The target was an ArsC family transcriptional regulator from Lentilactobacillus: MINLLVAPSSTSSRKARQWLTEHDLTFRERDIYRRPLRPGEIKQILRLSENGCEDIVATRSNAYKQNKDRLDSLPLSQFIEVLAKHPEMLKRPIIFNDEKLLVGFNDEEIRNFLPRSLRKHNLEILLKKVAN

The starting nanobody, numbered sequentially along its chain: QVQLQESGGGLVQAGGSLRLSCTTSGLTSSNAGLSWFRQAPGEEREFVGAIMWSTDITDYADSVKGRFTISRDNAKNTFYLQMNSLKTEDTAVYYCAASRTWFATDEGDADYWGQGTQVTVSS

Predicted structure:
């Protein structure tokens, strides 16, 4: 199951939603401003990350910049609690399943969410349409 | 087929303790989690707490944090909700729920539900 975490008015979030829909992928969408992530959910996302919080934190956000010195000094567990209370500090969209994490919309990397058989099947359909 | 069955509900005095069990069958993914929800009369189902099957990752609603503990026994395919320092506002039907991707924190995230067990906390 693909999970799509979005924020209102995010162009990249809309692109990700459209891409998943156009490829007939089943996904769950969550507006993280309406229902913020809980600490346990953030921990699960971090398990999928290559570089930890760096992968998911919007360091250019005003909330982060205005509090940078304090936030940089927090233990990880306390920083996760801050992220749970302040969804504006998270990058968006966040796309994941049980194996893979993609932060932001990327045309090449989002294809990693296609099943191998589905990609092959879709290519075969496209080739038949062109040949006719 | 996924099946979930709660047990262990009953009547308990405020300040008391109770342990609920959720016996599972048909859950085959190591990435699945188990959640506990509760529903008081006239209210929506609310998140109580959750645990991942394959890790120590847990989460608890603020209203129960420090009083409730979720644990598991993988050999018995059973999860437990240990409820201590019970209050009258803990009175509800308690449900276990499972999700295909991670533990559910909202009713809409759950794919599978048990039938529920009544917990009544008297003063």
């Amino acid at each position: 199951m693909i999970n799509l975490l979005v924020a209102p008015s995010s162009t990249s979030s809309r692109k990700a939603r459209q891409w998943l829909t156009e490829h007939d992928l089943t996904f769950r969408e969550r507006d993280i401003y309406r229902r913020p992530l809980r600490p346990g959910e953030i921990k699960q996302i971090l398990r999928l990350s290559e570089n930890g919080c760096e992968d998911i934190v919007a360091t250019r956000s005003n909330a982060y910049k205005q509090n940078k010195d304090r936030l940089d000094s927090l233990p990880l567990s306390q920083f996760i609690e801050v992220l749970a209370k302040h969804p504006e500090m998270l990058k968006r969209p966040i796309i994941f399943n049980d194996e893979k994490l993609l932060v932001g919309f990327n045309d090449e990397e989002i294809r990693n969410f296609l099943p191998r058989s589905l990609r092959k099947h879709n290519l075969e359909i496209l080739l038949k349409k062109v040949a006719n | 087929q996924v099946q979930l069955q709660e047990s262990g509900g009953g009547l308990v005095q405020a300040g008391g303790s109770l342990r609920l069990s959720c016996t599972t069958s048909g859950l085959t993914s190591s990435n699945a989690g188990l959640s506990w929800f509760r529903q008081a009369p006239g209210e929506e189902r609310e998140f109580v707490g959750a645990i991942m099957w394959s890790t120590d990752i847990t989460d608890y609603a603020d209203s129960v944090k420090g009083r409730f503990t979720i644990s598991r026994d993988n050999a018995k395919n059973t999860f437990y909700l240990q409820m201590n320092s019970l209050k009258t506002e803990d009175t509800a039907v308690y449900y276990c729920a499972a999700s295909r991707t991670w533990f559910a924190t909202d009713e809409g995230d759950a794919d599978y539900w048990g039938q529920g067990t009544q917990v009544t906390v008297s003063s």

All structures and outcomes here were computed, not measured, so every statement about binding is a prediction.

## Round 1: N31S, T58L, W102L

Against the starting design, our first template, N31S, T58L and W102L were likely a wash. In CDR3, Trp102 had rested against the target's Glu41, Gln44, Ile45 and Phe96. The smaller leucine kept only Gln44 and Phe96, while neighboring Phe103 picked up Glu41, perhaps compensating. Ser31 in CDR1 still met target Asp98, and position 58 in CDR2 remained peripheral. The template stayed.

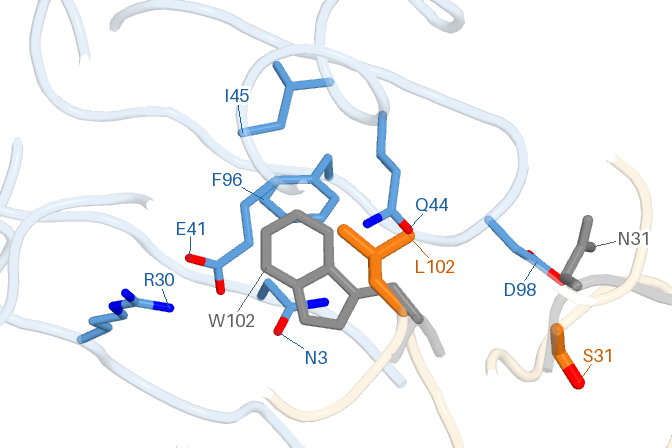
W102L and N31S, with old side chains in gray, new ones in orange, and target residues including Gln44, Phe96 and Asp98 in blue. The close-ups each come from a single predicted structure, whose polar contacts are dashed; the text follows the consensus of the predictions, so the two can differ.

## Round 2: N31E, F103Q, D109E

In the model, N31E, F103Q and D109E made the binder far less sticky, and no reliable pose emerged. Glu31 may have been repelled by target Asp98. Glutamine replaced a hydrophobic ring lying on target Gly40 and Gln44, and Glu109 lengthened a side chain that had formed a salt bridge with target Arg35. Any of these could have mattered.

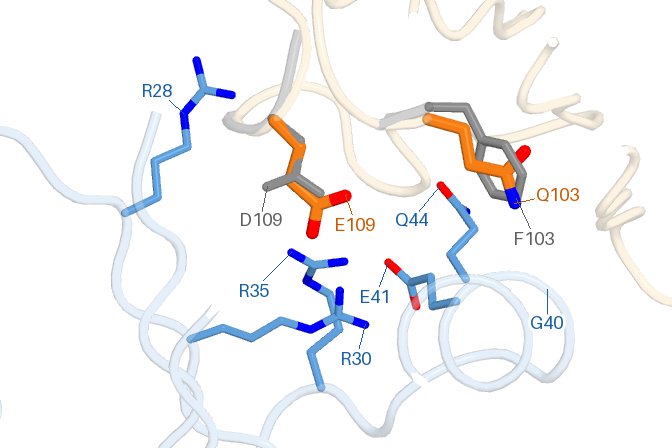
F103Q and D109E overlaid on the template's pose, near target Arg35, Gly40 and Gln44.

## Round 3: D59N, D106L

D59N with D106L probably impaired binding severely, leaving the complex uncertain. In CDR2, Asp59 had made a salt bridge to target Arg38 and a hydrogen bond to the backbone of Gly40. Asparagine offered the shape without the charge. Leucine also removed an acid beside target Arg35, so both swaps plausibly left arginines less well matched.

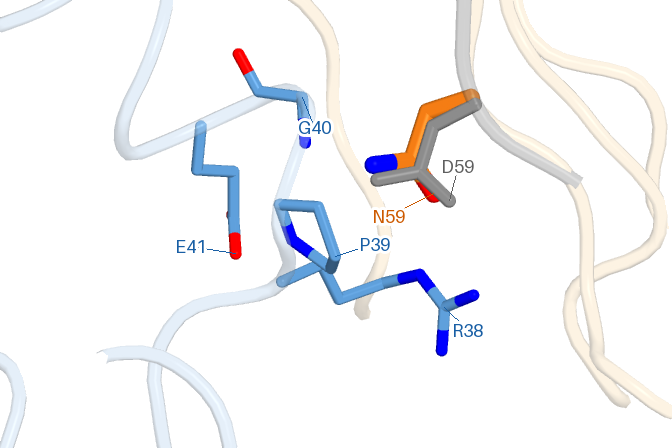
D59N overlaid on the template's pose, near target Arg38 and Gly40.

## Round 4: T55S, F103M

T55S and F103M had a neutral influence on predicted binding. Lacking threonine's methyl group, Ser55 only grazed target Arg47. Met103, still hydrophobic, stayed on target Gly40 but gave up Gln44. Those losses seemed affordable, and the template was unchanged.

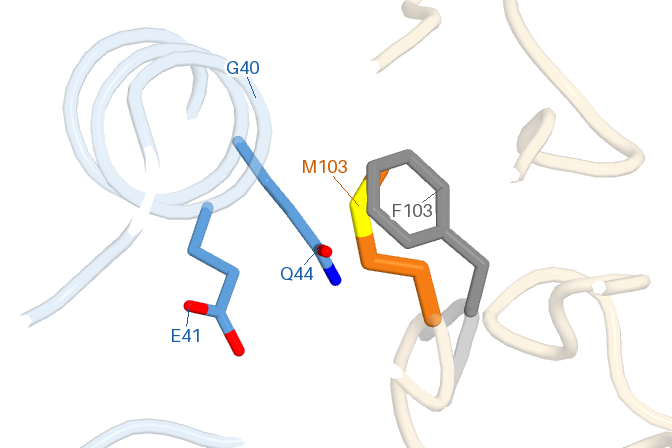
F103M beside target Gly40, Glu41 and Gln44.

## Round 5: M52A, D111N

M52A with D111N was likely a setback. In CDR2, the short alanine scarcely reached target Gln44, where methionine had packed. In CDR3, neutral Asn111 lost the salt bridge to Arg28 on a target strand. Binder Asp59 also lost its hydrogen bond to target Gly40. This round alone could not apportion the cost.

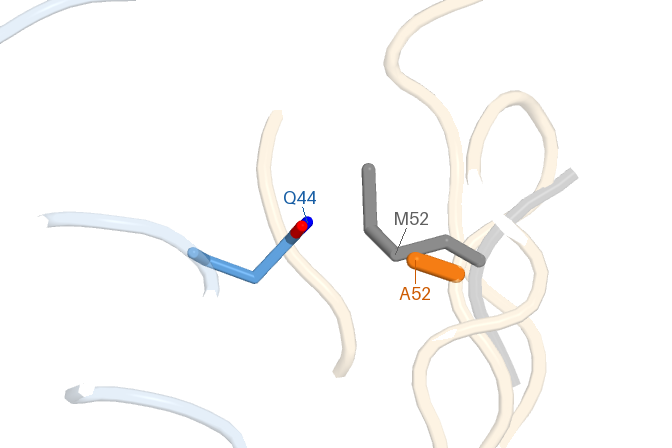
M52A beside target Gln44.

## Round 6: I57L, T101I

I57L and T101I left the modelled binder much less sticky, without a trustworthy pose. Ile57 had lain along a target helix, touching Gly40, Lys43, Gln44 and Arg47, and leucine's different branching may have fitted poorly. Ile101 also removed a hydroxyl next to the target's N-terminal Met1.

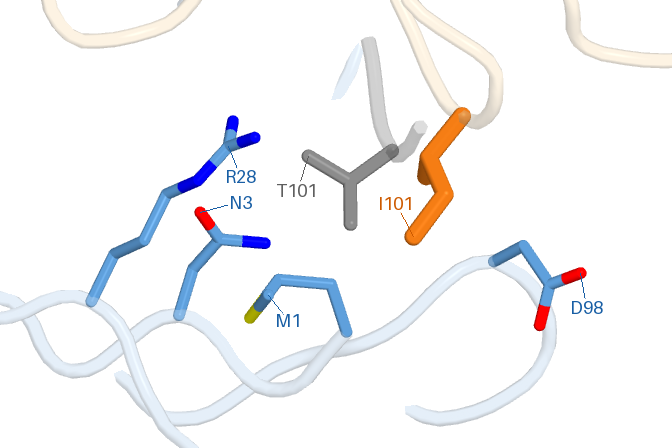
T101I near target Met1, Asn3 and Asp98.

## Round 7: T58Q, S99Q, G108Q

T58Q, S99Q and G108Q probably made no difference to binding. Gln99 preserved the hydrogen bond that serine had made to target Arg28. Gln58 merely brushed target Gly40, and Gln108 skimmed Arg28 and Arg35. These positions apparently had room for longer polar side chains but gained little from them, so the template stood.

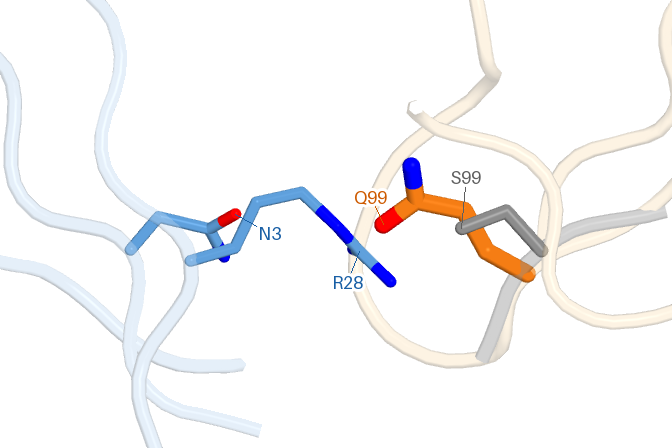
S99Q near target Asn3 and Arg28.

## Round 8: T101N, D109M

T101N with D109M strongly disfavored binding in the prediction. Asn101 kept target Met1 and added Asp98. Met109, however, lost aspartate's salt bridge to target Arg35 and its backbone hydrogen bond to Arg28. Binder Thr105 lost its own bond to Arg35, although Asp106 took up a salt bridge there. The disturbed polar network made D109M the likelier cause.

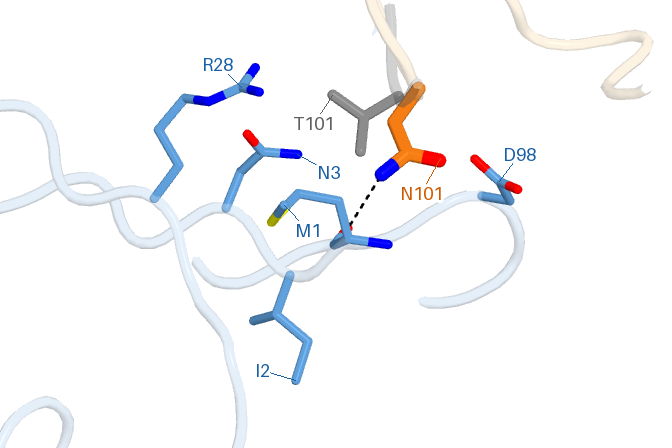
T101N near target Met1, Asn3 and Asp98.

## Round 9: M52H, D59Y, T105R

M52H, D59Y and T105R were likely a major setback. The binder settled into a different pose, with His52 on target Lys85 and His86, Tyr59 on Gln66, and Arg105 without a lasting partner. Thr105 had hydrogen-bonded to target Arg35 and Glu41. Putting a positive charge there while removing the acid facing Arg38 plausibly spoiled the original site.

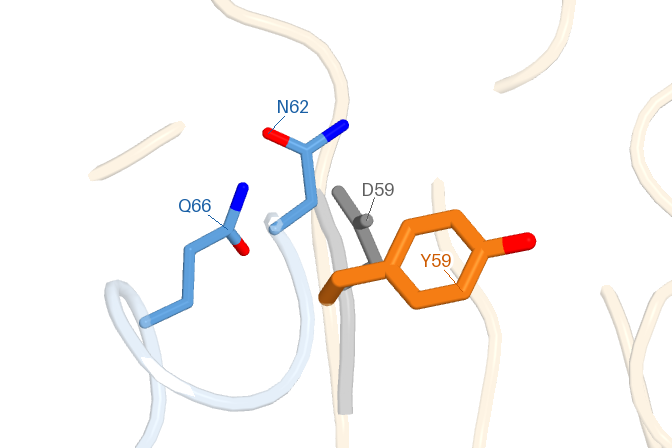
D59Y near target Asn62 and Gln66, with the template overlaid on the variant's pose.

## Round 10: M52A, T101N

M52A and T101N rendered the binder stickier in the model. Ala52 again scarcely reached target Gln44, but the amide of Asn101 hydrogen-bonded to the backbone of target Met1, and the residue also packed against Asp98. That bond offered a plausible explanation, though neither swap was tried alone. The result also pointed toward D111N and D109M as the liabilities in rounds 5 and 8. This design became the template.

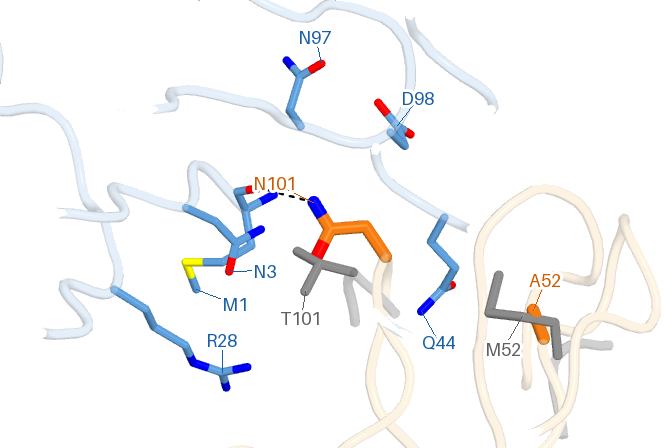
T101N and M52A near target Met1, Gln44 and Asp98.

## Round 11: D59I, F103V, D109E

D59I, F103V and D109E probably weakened binding drastically relative to the new template, and no dependable pose was found. Isoleucine could not form Asp59's salt bridge with target Arg38, and valine offered less surface to Gly40 and Gln44. Glu109 kept its charge but may have been too long beside target Arg35.

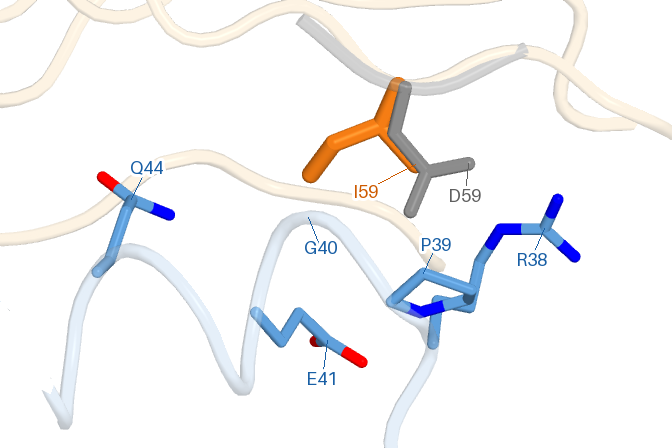
D59I overlaid on the template's pose, near target Arg38 and Gly40.

## Round 12: N31G, S99T, F103W

N31G, S99T and F103W were predicted to disfavor binding. Gly31 largely withdrew from target Asp98, and binder Ile57 lost target Gly40. Yet Thr99 hydrogen-bonded to target Arg28, Trp103 extended to Glu41, and the binder's Ser30 and Lys65 found new polar partners. The contacts did not clearly explain the decline.

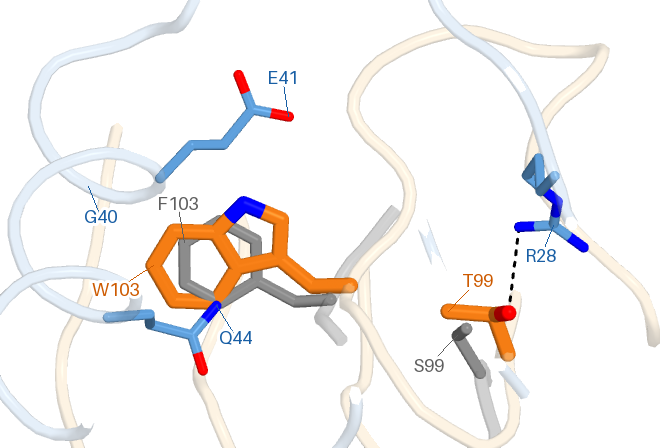
F103W and S99T near target Arg28, Gly40, Glu41 and Gln44.

## Round 13: A52T, W102F

A52T with W102F was likely an even trade. Thr52 restored packing on target Gln44. Phe102, lacking the indole nitrogen, lost tryptophan's hydrogen bond to target Glu41, but kept Ile45 and Phe96 and added Gln44 and Leu48. As in round 1, this greasy patch seemed to accept another hydrophobe. The template was retained.

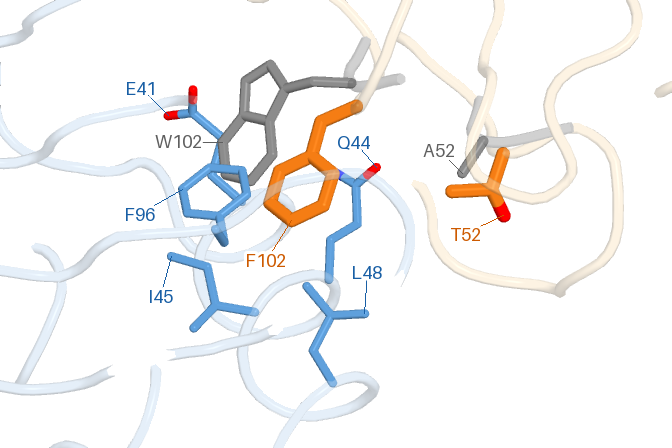
W102F and A52T near target Gln44, Ile45, Leu48 and Phe96.

## Round 14: I57E, W102F, D111G

I57E, W102F and D111G made the modelled binder far less sticky, with no convincing pose. Since Phe102 had just been tolerated, suspicion fell on the other swaps. Glu57 put a charge where isoleucine had packed on the target helix, and Gly111 removed the partner of target Arg28.

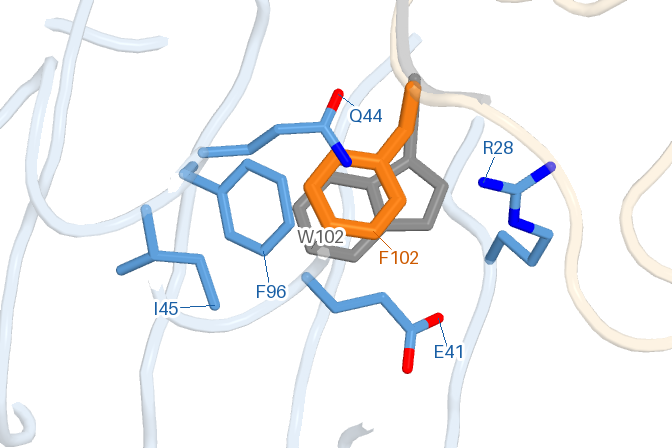
W102F near target Glu41, Ile45 and Phe96.

## Round 15: I57H, N101T, D106Y

I57H, N101T and D106Y probably impaired binding badly, and the pose was unresolved. Histidine brought a polar ring to the target helix, and tyrosine replaced the acid beside target Arg35. Thr101 removed the amide that had bonded to target Met1, but the starting design had docked with threonine, so that reversal was unlikely to explain everything.

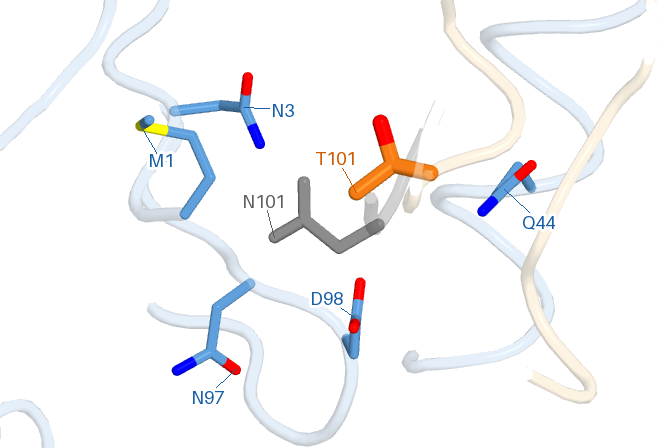
N101T near target Met1, Asn3 and Asp98.

## Round 16: W102D, D111Q

W102D with D111Q heavily disfavored predicted binding, again yielding no credible pose. Unlike leucine or phenylalanine, Asp102 would have placed a negative charge against the target's hydrophobic Ile45 and Phe96, close to acidic Glu41. Gln111 also removed the charge that had paired with target Arg28.

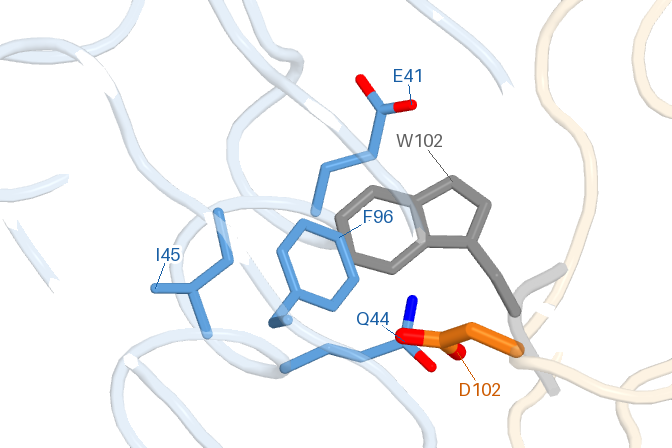
W102D overlaid on the template's pose, near target Glu41, Ile45 and Phe96.

## Round 17: G33A, W53R, F103M

G33A, W53R and F103M were likely an improvement. Met103 covered target Gly40 and Gln44, as phenylalanine had, and added Glu41 and a backbone hydrogen bond to Gln44. The backbone of binder Asn31 also bonded to Gln44, while Ser99 bonded to target Arg28 and Trp102 reached Leu5. Ala33 in CDR1 only brushed Gln44, and position 53 had no steady contact before or after. Since F103M had brought no gain alongside T55S, the benefit may have depended on the combination. This design became the template.

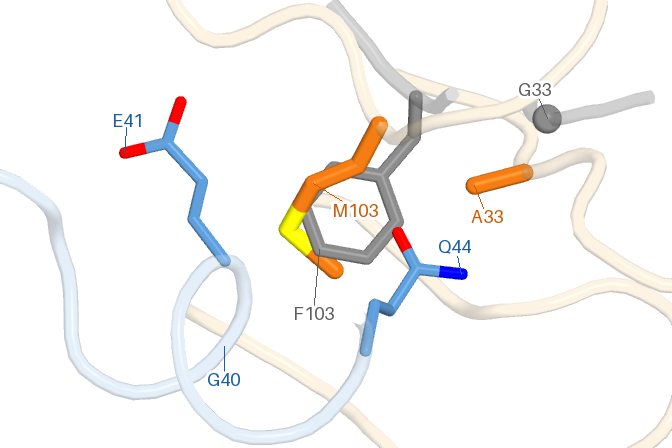
F103M and G33A near target Gly40, Glu41 and Gln44.

## What the target asked for

That last template was the best design overall, carrying G33A, M52A, W53R, T101N and F103M, with a confidently modelled interface and better predicted binding than the start.

Its sequence was: QVQLQESGGGLVQAGGSLRLSCTTSGLTSSNAALSWFRQAPGEEREFVGAIARSTDITDYADSVKGRFTISRDNAKNTFYLQMNSLKTEDTAVYYCAASRNWMATDEGDADYWGQGTQVTVSS

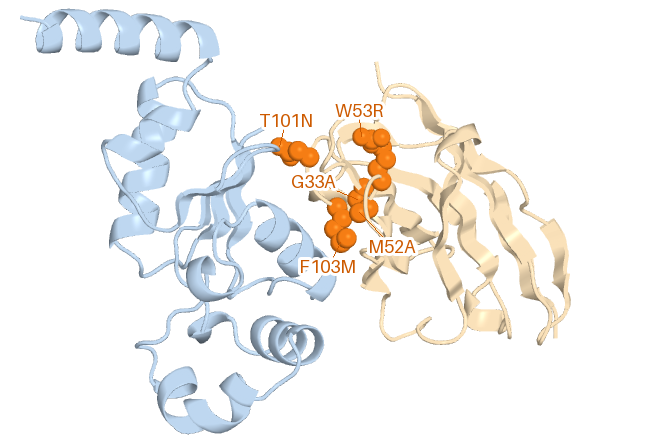
The whole final complex, with the target in pale blue, the binder in pale orange, and side chains that differ from the start as orange spheres.

The predictions favored acids facing the target's arginines: binder Asp59 at Arg38, Asp109 and Asp106 at Arg35, and Asp111 at Arg28, with small, polar Thr105 bridging Arg35 and Glu41. Every variant altering one of these fared worse, even with glutamate at 109, although other swaps always came along.

They also favored hydrophobic cover along the target helix from Gly40 to Arg47. That meant isoleucine at binder position 57, methionine or phenylalanine at 103, and a sizable hydrophobe at 102, with tryptophan retained against target Ile45 and Phe96. At the edge, they leaned toward Asn101, hydrogen-bonding to target Met1 and Asn3. Binder positions 52, 55, 58, 99 and 108 appeared more forgiving.

The changes to avoid, on these predictions, were neutralizing the aspartates, putting a positive charge among the target's arginines, and placing charged or polar side chains at binder positions 57, 102 and 103.